# Reading a Minibinder Interface on an STAS/SEC14 Domain, One Mutation at a Time

The target was an STAS/SEC14 domain-containing protein from Sphingomonadaceae, and the binder was a 79-residue minibinder.

Target sequence: MISITSDKSRSLLIAQMSGFFEPTDVQRFSDEKDAAVAAMGLGSGEYYMLVNTEGCVIQSQEVVATFMRVILQSPFRSRRLAVVRNDNLTRLQTRRILSVRDEAEMFASMTEAEQWLFDAPVERRVALG

Starting binder, our first template: MDISALFAEEDYAMAENPDEIEEKIREVRDFIRVLIAHLENMGDDDNPKYRSNAEEELEVEQKLLVRLLAKKAEQERRQ

In silico complex, binder last:
């Protein structure tokens, strides 16, 4: 099961993921995510993505590769991608998937993920310049 | 894009210095133990996809471990 909700006030998409996937489920999720970005009136780099994978199990290697492909090929890349990890069996699968882009991190909780997504280190960087 | 080529690129981006290689080896070994324990605890009435996916991942991790050990041995010969 993959579902997407949006929080337009924070320019945020939240995906909940659980169970087994087929490659077609992953492609459908990618298409729905791209449509949701467009429906918010946002473009690449203008939204945040939060994915909760706590309900996931180990996926086939084909599904892992499909996730990597859709991340690489999507016309809309989030400003940041935060993934809430399952503690045990999927951690290294998730790490491999996320390795295909920058600004993607894995967290133990929704709270930590949200804090990182909206952390504002820009003030410190501006003060240095 | 060829899926096999994508996996090869991921493996090539592995840790480069000796401390990072050692840490990655420990992570992969620990994960292999977790996968083996998981497979040993599966019952006959578990979904067959759980078993096959875990077996596929175990093979990936075992191959990665072999490559990491080879990389460590090569770096030790050069250092």

Every structure here is a computed model, and every reported effect rests on how a structure prediction model scored the interface, not on a laboratory measurement.

## E to L at position 10

We began on the binder's first helix, with E to L at position 10. In the template, E10 had no steady contact with the target. The mutant was classified, by prediction, as affinity-neutral, so the template stayed as it was. L10 found no steady partner either. That probably explains the result: a side chain that meets nothing on the target has little chance to help or harm, whether it is charged or greasy.

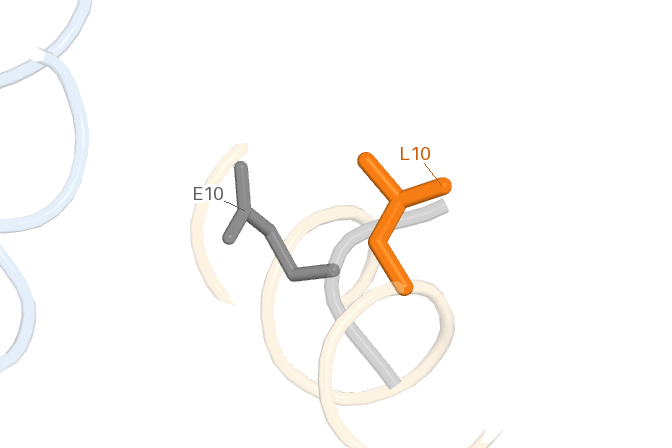
Close-up of E to L at position 10, with the old side chain gray and the new one orange; no target residue, which would be blue, is close enough to be drawn. Only one of the repeated predictions is pictured each time, with dashes for its possible hydrogen bonds; the text counts only contacts that most of the models share.

## F to R at position 7, E to V at position 10, E to I at position 61

The next variant carried three mutations. F7, on the first helix, packed against the target's A65 and M68. E10 was idle. E61, on the third helix, formed a salt bridge with the target's R96. For this variant, the predicted affinity showed a large loss, and the template was kept. The model could not place the altered binder with any confidence, so there were no new contacts to interpret. One plausible reading is that R7 put a positive charge beside a nonpolar patch while I61 gave up an attraction to R96. The three changes came together, though, so the blame can't be divided.

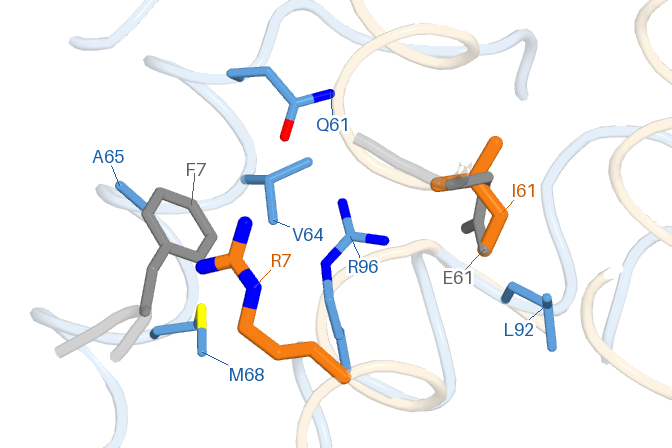
Close-up of F to R at position 7 and E to I at position 61, with the target's Q61, V64, A65, M68, L92 and R96.

## F to A at position 7

Here position 7 was tested alone, F to A, against the same template, where F7 lay on A65 and M68. The binder's grip on the target was predicted to be kept as it was, and the template stood. A7 lost steady contact with the target. Elsewhere, the binder's E27 picked up a salt bridge with the target's R95, which may have made up for the lost packing. Either way, the large aromatic ring did not look essential here.

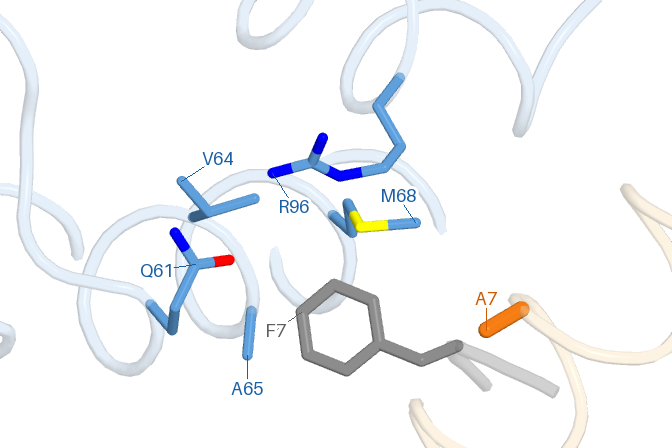
Close-up of F to A at position 7, with the target's Q61, V64, A65, M68 and R96.

## F to Y at position 7, F to M at position 31

This variant paired F to Y at position 7 with F to M at position 31, on the second helix. In the template, F7 packed on A65 and M68, and F31 packed on the target's L89 and L92. Carrying both mutations, the complex was predicted to be about as stable as the template, which was retained. Y7 now rested on M68 and R96, while M31 kept L92 but let go of L89. E27 again reached R95, and the binder's N53 hydrogen-bonded to the backbone of the target's S60. The likely reason for parity is that both newcomers were still large enough to pack.

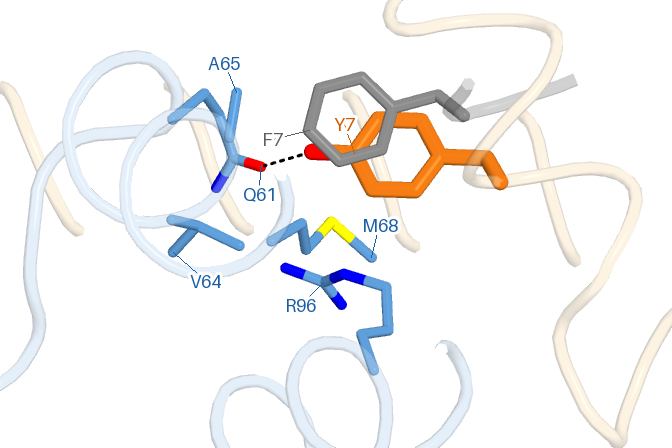
Close-up of F to Y at position 7, with the target's Q61, V64, A65, M68 and R96.

## L to Q at position 6, F to Y at position 7, V to Y at position 34

Consider three mutations together: L to Q at position 6, F to Y at position 7 and V to Y at position 34. In the template, L6 only grazed the target's L72, F7 packed on A65 and M68, and V34, on the second helix, just brushed L89. Relative to the template, predicted affinity was neither raised nor lowered, and nothing was carried forward. Q6 had no steady contact, Y7 packed on M68 and V100, and Y34 made only slight contact with N88 and L89. E27 gained its salt bridge with R95 once more. Since positions 6 and 34 had contributed little to begin with, there was probably little to lose there.

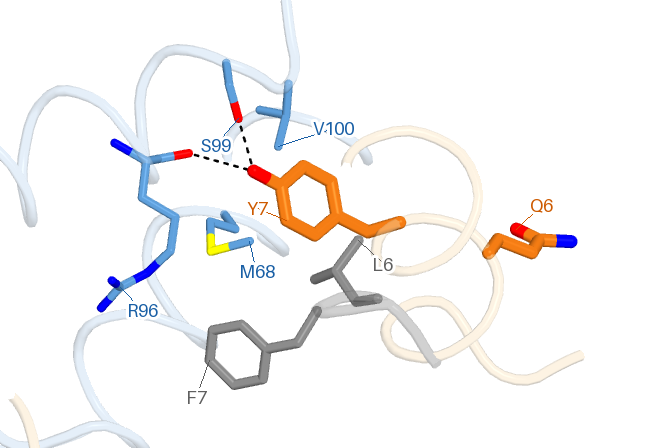
Close-up of F to Y at position 7 and L to Q at position 6, with the target's M68, R96, S99 and V100.

## K to R at position 49

We then moved to the third helix, with K to R at position 49. K49 packed on the target's F20 and formed a salt bridge with E22. The bottom line on this mutation was improved binding, as predicted, and R49 joined the template. R49 kept both of those contacts and added a hydrogen bond to the backbone of F21. The inference is simple: arginine keeps lysine's positive charge while offering more hydrogen-bonding groups. There were small gains elsewhere too, with F7 packing on R96, L35 on L89 and Y50 on I58.

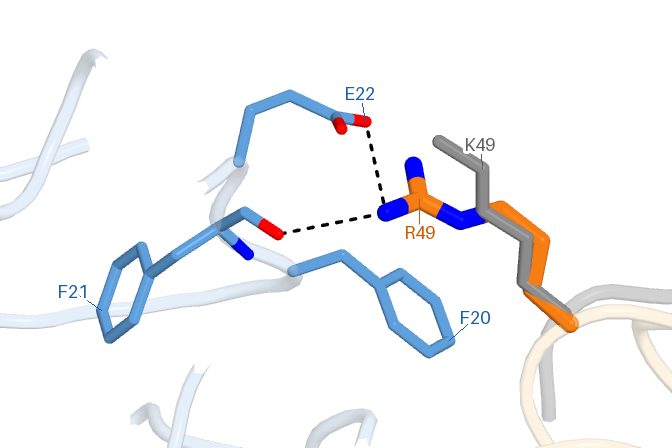
Close-up of K to R at position 49, with the target's F20, F21 and E22.

## F to D at position 31, E to Q at position 57

Two mutations came next: F to D at position 31 and E to Q at position 57. In the new template, F31 packed on L92. E57, on the third helix, packed on I58 and Q93, hydrogen-bonded to Q61 and Q93, and formed a salt bridge with R96. The mutant was classified as affinity-enhancing by prediction, and both changes were kept. D31 still touched L92 and added a salt bridge with R95. Q57 kept its two hydrogen bonds but lost the salt bridge. The pose shifted, and E27 now paired with R96 as well. An acid near the target's arginines is a sensible source of the gain, but the pair was never separated.

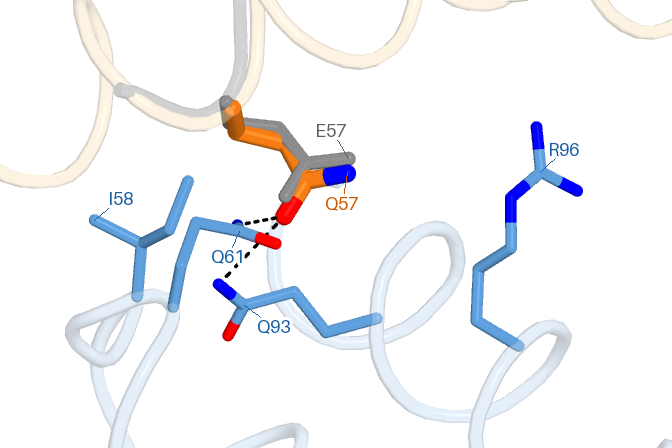
Close-up of E to Q at position 57, with the target's I58, Q61, Q93 and R96.

## Q to L at position 57

The new template let us look at position 57 alone, Q to L. Q57 was hydrogen-bonded to the target's Q61 and Q93. For this variant, the model predicted an affinity loss, and Q57 stayed. L57 packed on I58, L92 and Q93, so it was hardly short of contact, but it could form no side-chain hydrogen bonds. That is the likely cost of putting a nonpolar group between two glutamines. The pose also moved, and E27 lost its salt bridges with R95 and R96, which may have contributed.

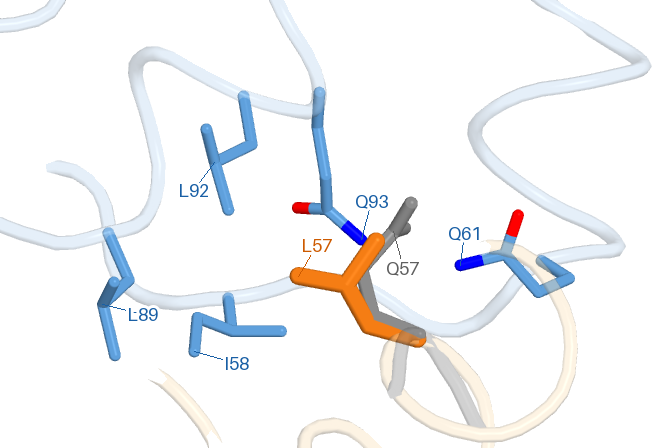
Close-up of Q to L at position 57, with the target's I58, Q61, L89, L92 and Q93.

## S to D at position 4, E to M at position 9, Y to A at position 12

Back on the first helix, three mutations were made at once: S to D at position 4, E to M at position 9 and Y to A at position 12. None of the three original residues had steady contact with the target. The binder's grip was predicted to be unchanged, and the template remained. D4 and A12 were as idle as their predecessors, and M9 merely skimmed L72. With so little altered at the interface, parity is what we might expect.

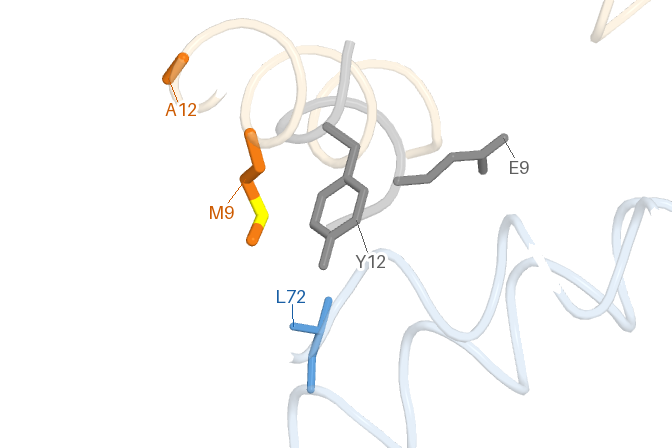
Close-up of E to M at position 9 and Y to A at position 12, with the target's L72.

## S to Q at position 4

Position 4 was then changed alone, S to Q. S4 had no steady target contact. Carrying Q4, the complex was predicted to be about as stable as the template, which did not change. The longer polar side chain found no steady partner either, so it probably stayed out of the interface.

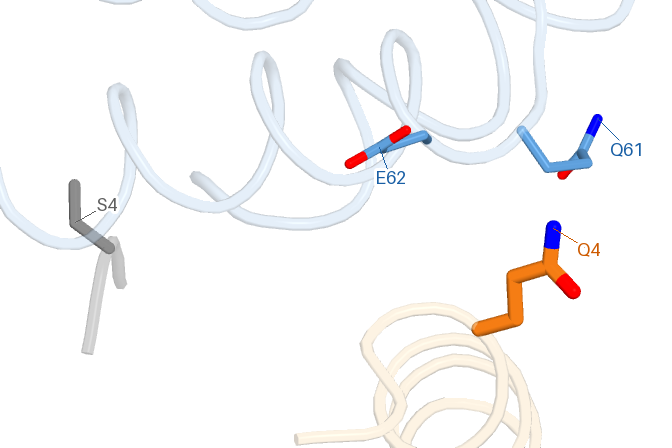
Close-up of S to Q at position 4, with the target's Q61 and E62.

## A to E at position 5, L to V at position 6, Y to I at position 50

Consider A to E at position 5, L to V at position 6 and Y to I at position 50. In the template, A5 and L6 had no steady contacts, while Y50, on the third helix, packed on the target's F20, V57, I58 and L89. Relative to the template, predicted affinity was raised, and all three mutations were carried forward. I50 kept F20 and I58 but gave up V57 and L89. E5 and V6 still touched nothing steadily, though F7 now packed on R69 and L72. These contacts don't clearly explain the gain, and no single mutation can claim it.

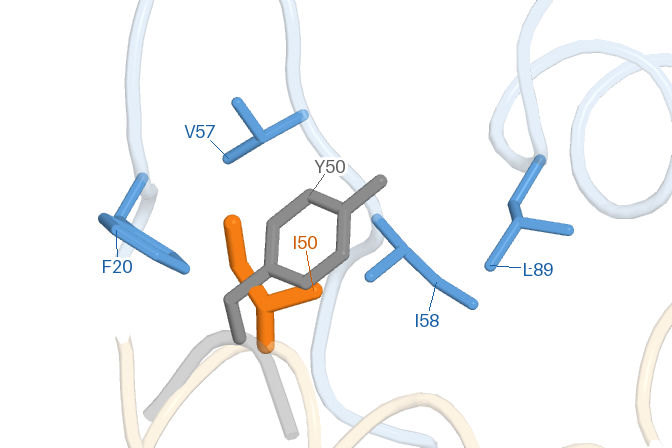
Close-up of Y to I at position 50, with the target's F20, V57, I58 and L89.

## F to L at position 7, E to M at position 9, E to L at position 10

Three neighbors on the first helix changed together: F to L at position 7, E to M at position 9 and E to L at position 10. F7 packed on R69 and L72, while E9 and E10 were idle. The bottom line was improved binding, by prediction, and the trio entered the template. L7 lost steady contact, but M9 packed on A65, M68, R69 and L72, and L10 packed on M68 and R96. The binder's D2 also settled against Q61 and E62, despite sharing E62's negative charge. The likely benefit is nonpolar side chains covering a largely nonpolar patch. L10 alone had made no difference in the starting design, so its value seems to depend on its surroundings.

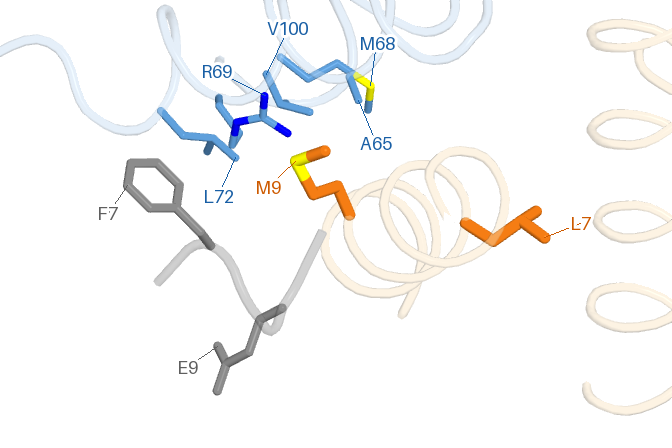
Close-up of E to M at position 9 and F to L at position 7, with the target's A65, M68, R69, L72 and V100.

## A to L at position 13, E to Q at position 61

The next pair was A to L at position 13 and E to Q at position 61. A13, on the first helix, lightly touched S99 and V100, and E61 held its salt bridge with R96. The mutant was classified, by prediction, as affinity-reducing, so neither change was kept. L13 packed on V100, and Q61 replaced the salt bridge with a hydrogen bond to R96. Losing a negative charge beside an arginine is a reasonable suspect, but L13 can't be cleared. Contacts from D2, E5 and V6 on the first helix also thinned out.

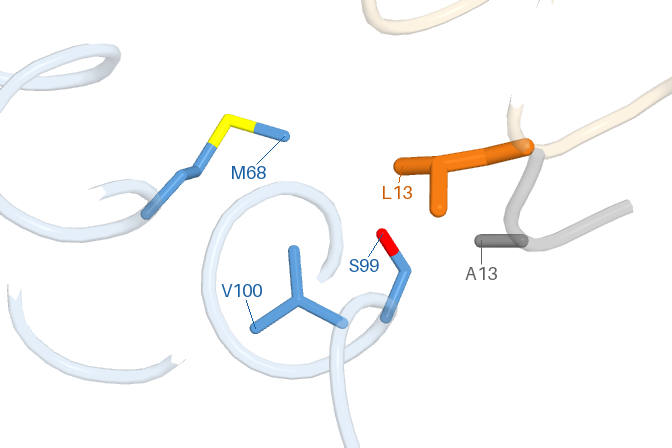
Close-up of A to L at position 13, with the target's M68, S99 and V100.

## A to R at position 37

On the second helix, A to R was tried at position 37, where A37 had no steady contact. The variant was predicted to have affinity at parity, and the template held. R37 found no steady partner. E5 lost its packing on R69, with no visible penalty. Position 37 probably sits too far from the target to matter much.

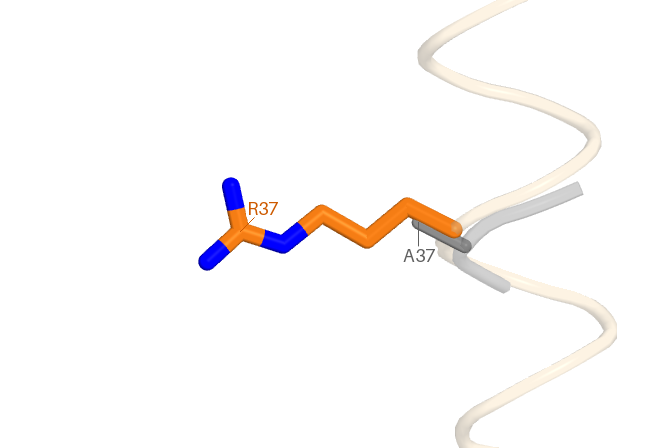
Close-up of A to R at position 37, with no target residue close enough to be drawn.

## A to E at position 13, V to T at position 28

This variant combined A to E at position 13 with V to T at position 28, on the second helix. A13 lightly touched S99 and V100, and V28 barely reached R96. The binder's grip was predicted to be kept as it was, and so was the template. E13 packed on S99, and T28 made a hydrogen bond to R96. E5 gained contact with A65 while M9 lost R69. These small exchanges may simply have balanced out.

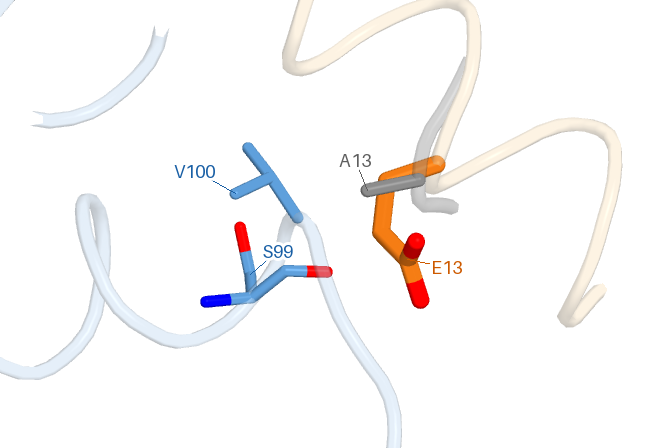
Close-up of A to E at position 13, with the target's S99 and V100.

## E to Y at position 27, N to H at position 53, V to N at position 60

Three mutations came together here: E to Y at position 27, N to H at position 53 and V to N at position 60. E27 packed on R95 and formed salt bridges with R95 and R96. N53 hydrogen-bonded to the backbone of I58 and S60 and packed on I58, Q59 and S60. V60 packed on Q61. Carrying all three, the complex was predicted to be less stable than the template, which was retained. H53 kept the hydrogen bonds and added F20, and N60 gained a hydrogen bond to Q61. Y27, however, kept only its packing on R95. The lost negative charge is the likeliest cause, though the mutations were not separated, and D2 also lost its contacts.

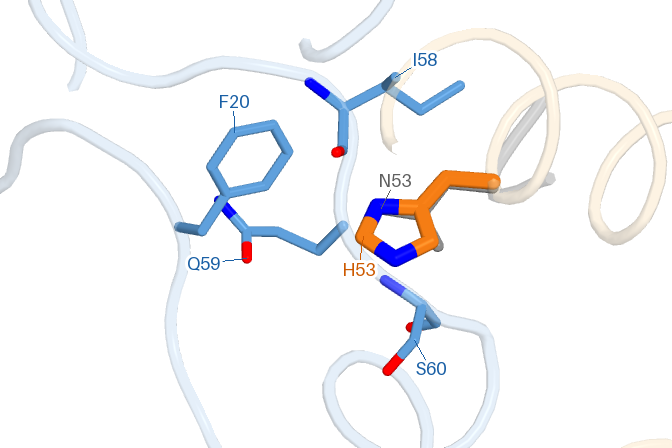
Close-up of N to H at position 53, with the target's F20, I58, Q59 and S60.

## V to Y at position 6

Consider V to Y at position 6, on its own. By now V6 packed on V64, A65 and M68. Relative to the template, predicted affinity was lowered, and V6 stayed. Y6 had no steady contact, and D2 let go of Q61 and E62. The bulkier, more polar tyrosine probably did not suit the small nonpolar site that valine had filled.

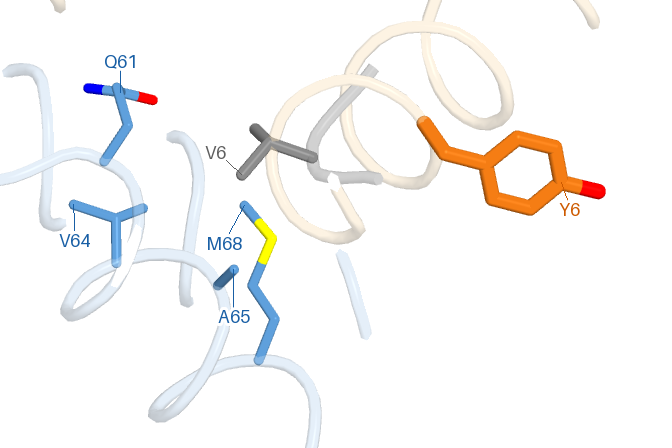
Close-up of V to Y at position 6, with the target's Q61, V64, A65 and M68.

## V to T at position 28

Finally, V to T at position 28 was tested alone. V28 barely touched R96. The bottom line was binding unaffected, as predicted, and the template stood. T28 again made a hydrogen bond to R96, but this one extra polar contact was apparently too minor to register.

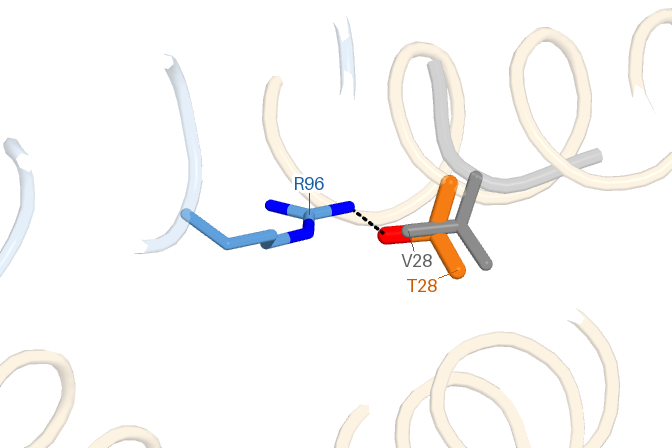
Close-up of V to T at position 28, with the target's R96.

## The final design

The overall best was the variant with L7, M9 and L10, built on the earlier gains at positions 5, 6, 31, 49, 50 and 57. It was predicted to bind far better than the starting design, with a confidently modelled interface.

Final binder: MDISEVLAMLDYAMAENPDEIEEKIREVRDDIRVLIAHLENMGDDDNPRIRSNAEEQLEVEQKLLVRLLAKKAEQERRQ

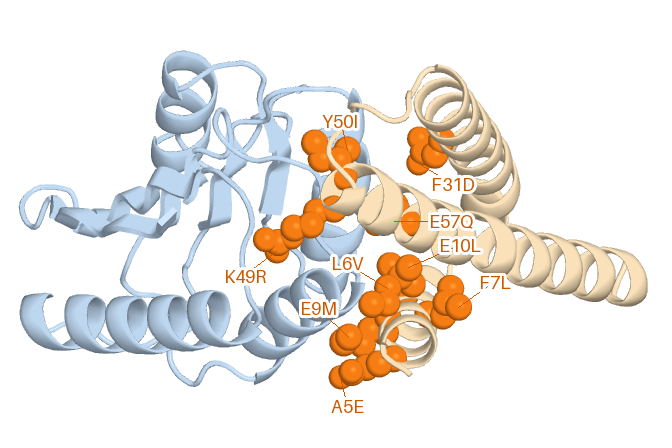
The whole final complex, with the target pale blue, the binder pale orange, and the side chains that differ from the start shown as orange spheres.

## What this target wants from a binder

The predictions favor a first helix that lays modest nonpolar side chains over V64, A65, M68 and L72. V6, M9 and L10 do this in the final model. Tyrosine at position 6 was predicted to hurt once valine was packed there. Position 7 tolerated alanine alone, and tyrosine or leucine in combination; arginine appeared there only in the variant that did far worse, so it is best treated with suspicion.

The target's arginines, R69, R95 and R96, favor negative charge. E5, E27, D31 and E61 supply it in the final model. The variants that removed the acid at 27 or 61 were predicted to be worse, but always alongside other changes. Acid is not required everywhere, since glutamine at 57 arrived in a predicted gain.

Position 57 favors a polar side chain that can hydrogen-bond to Q61 and Q93, and leucine alone was predicted to be worse there. Near F20 and E22, position 49 favors arginine over lysine, the clearest single gain we saw. Beside it, I50 packs on F20 and I58, and N53 holds the loop backbone at I58 and S60.

Positions 4 and 37 never met the target steadily, and changes there were predicted to do nothing. The predictions favor spending mutations where a side chain can reach the target, and matching its charge and polarity to what it finds there.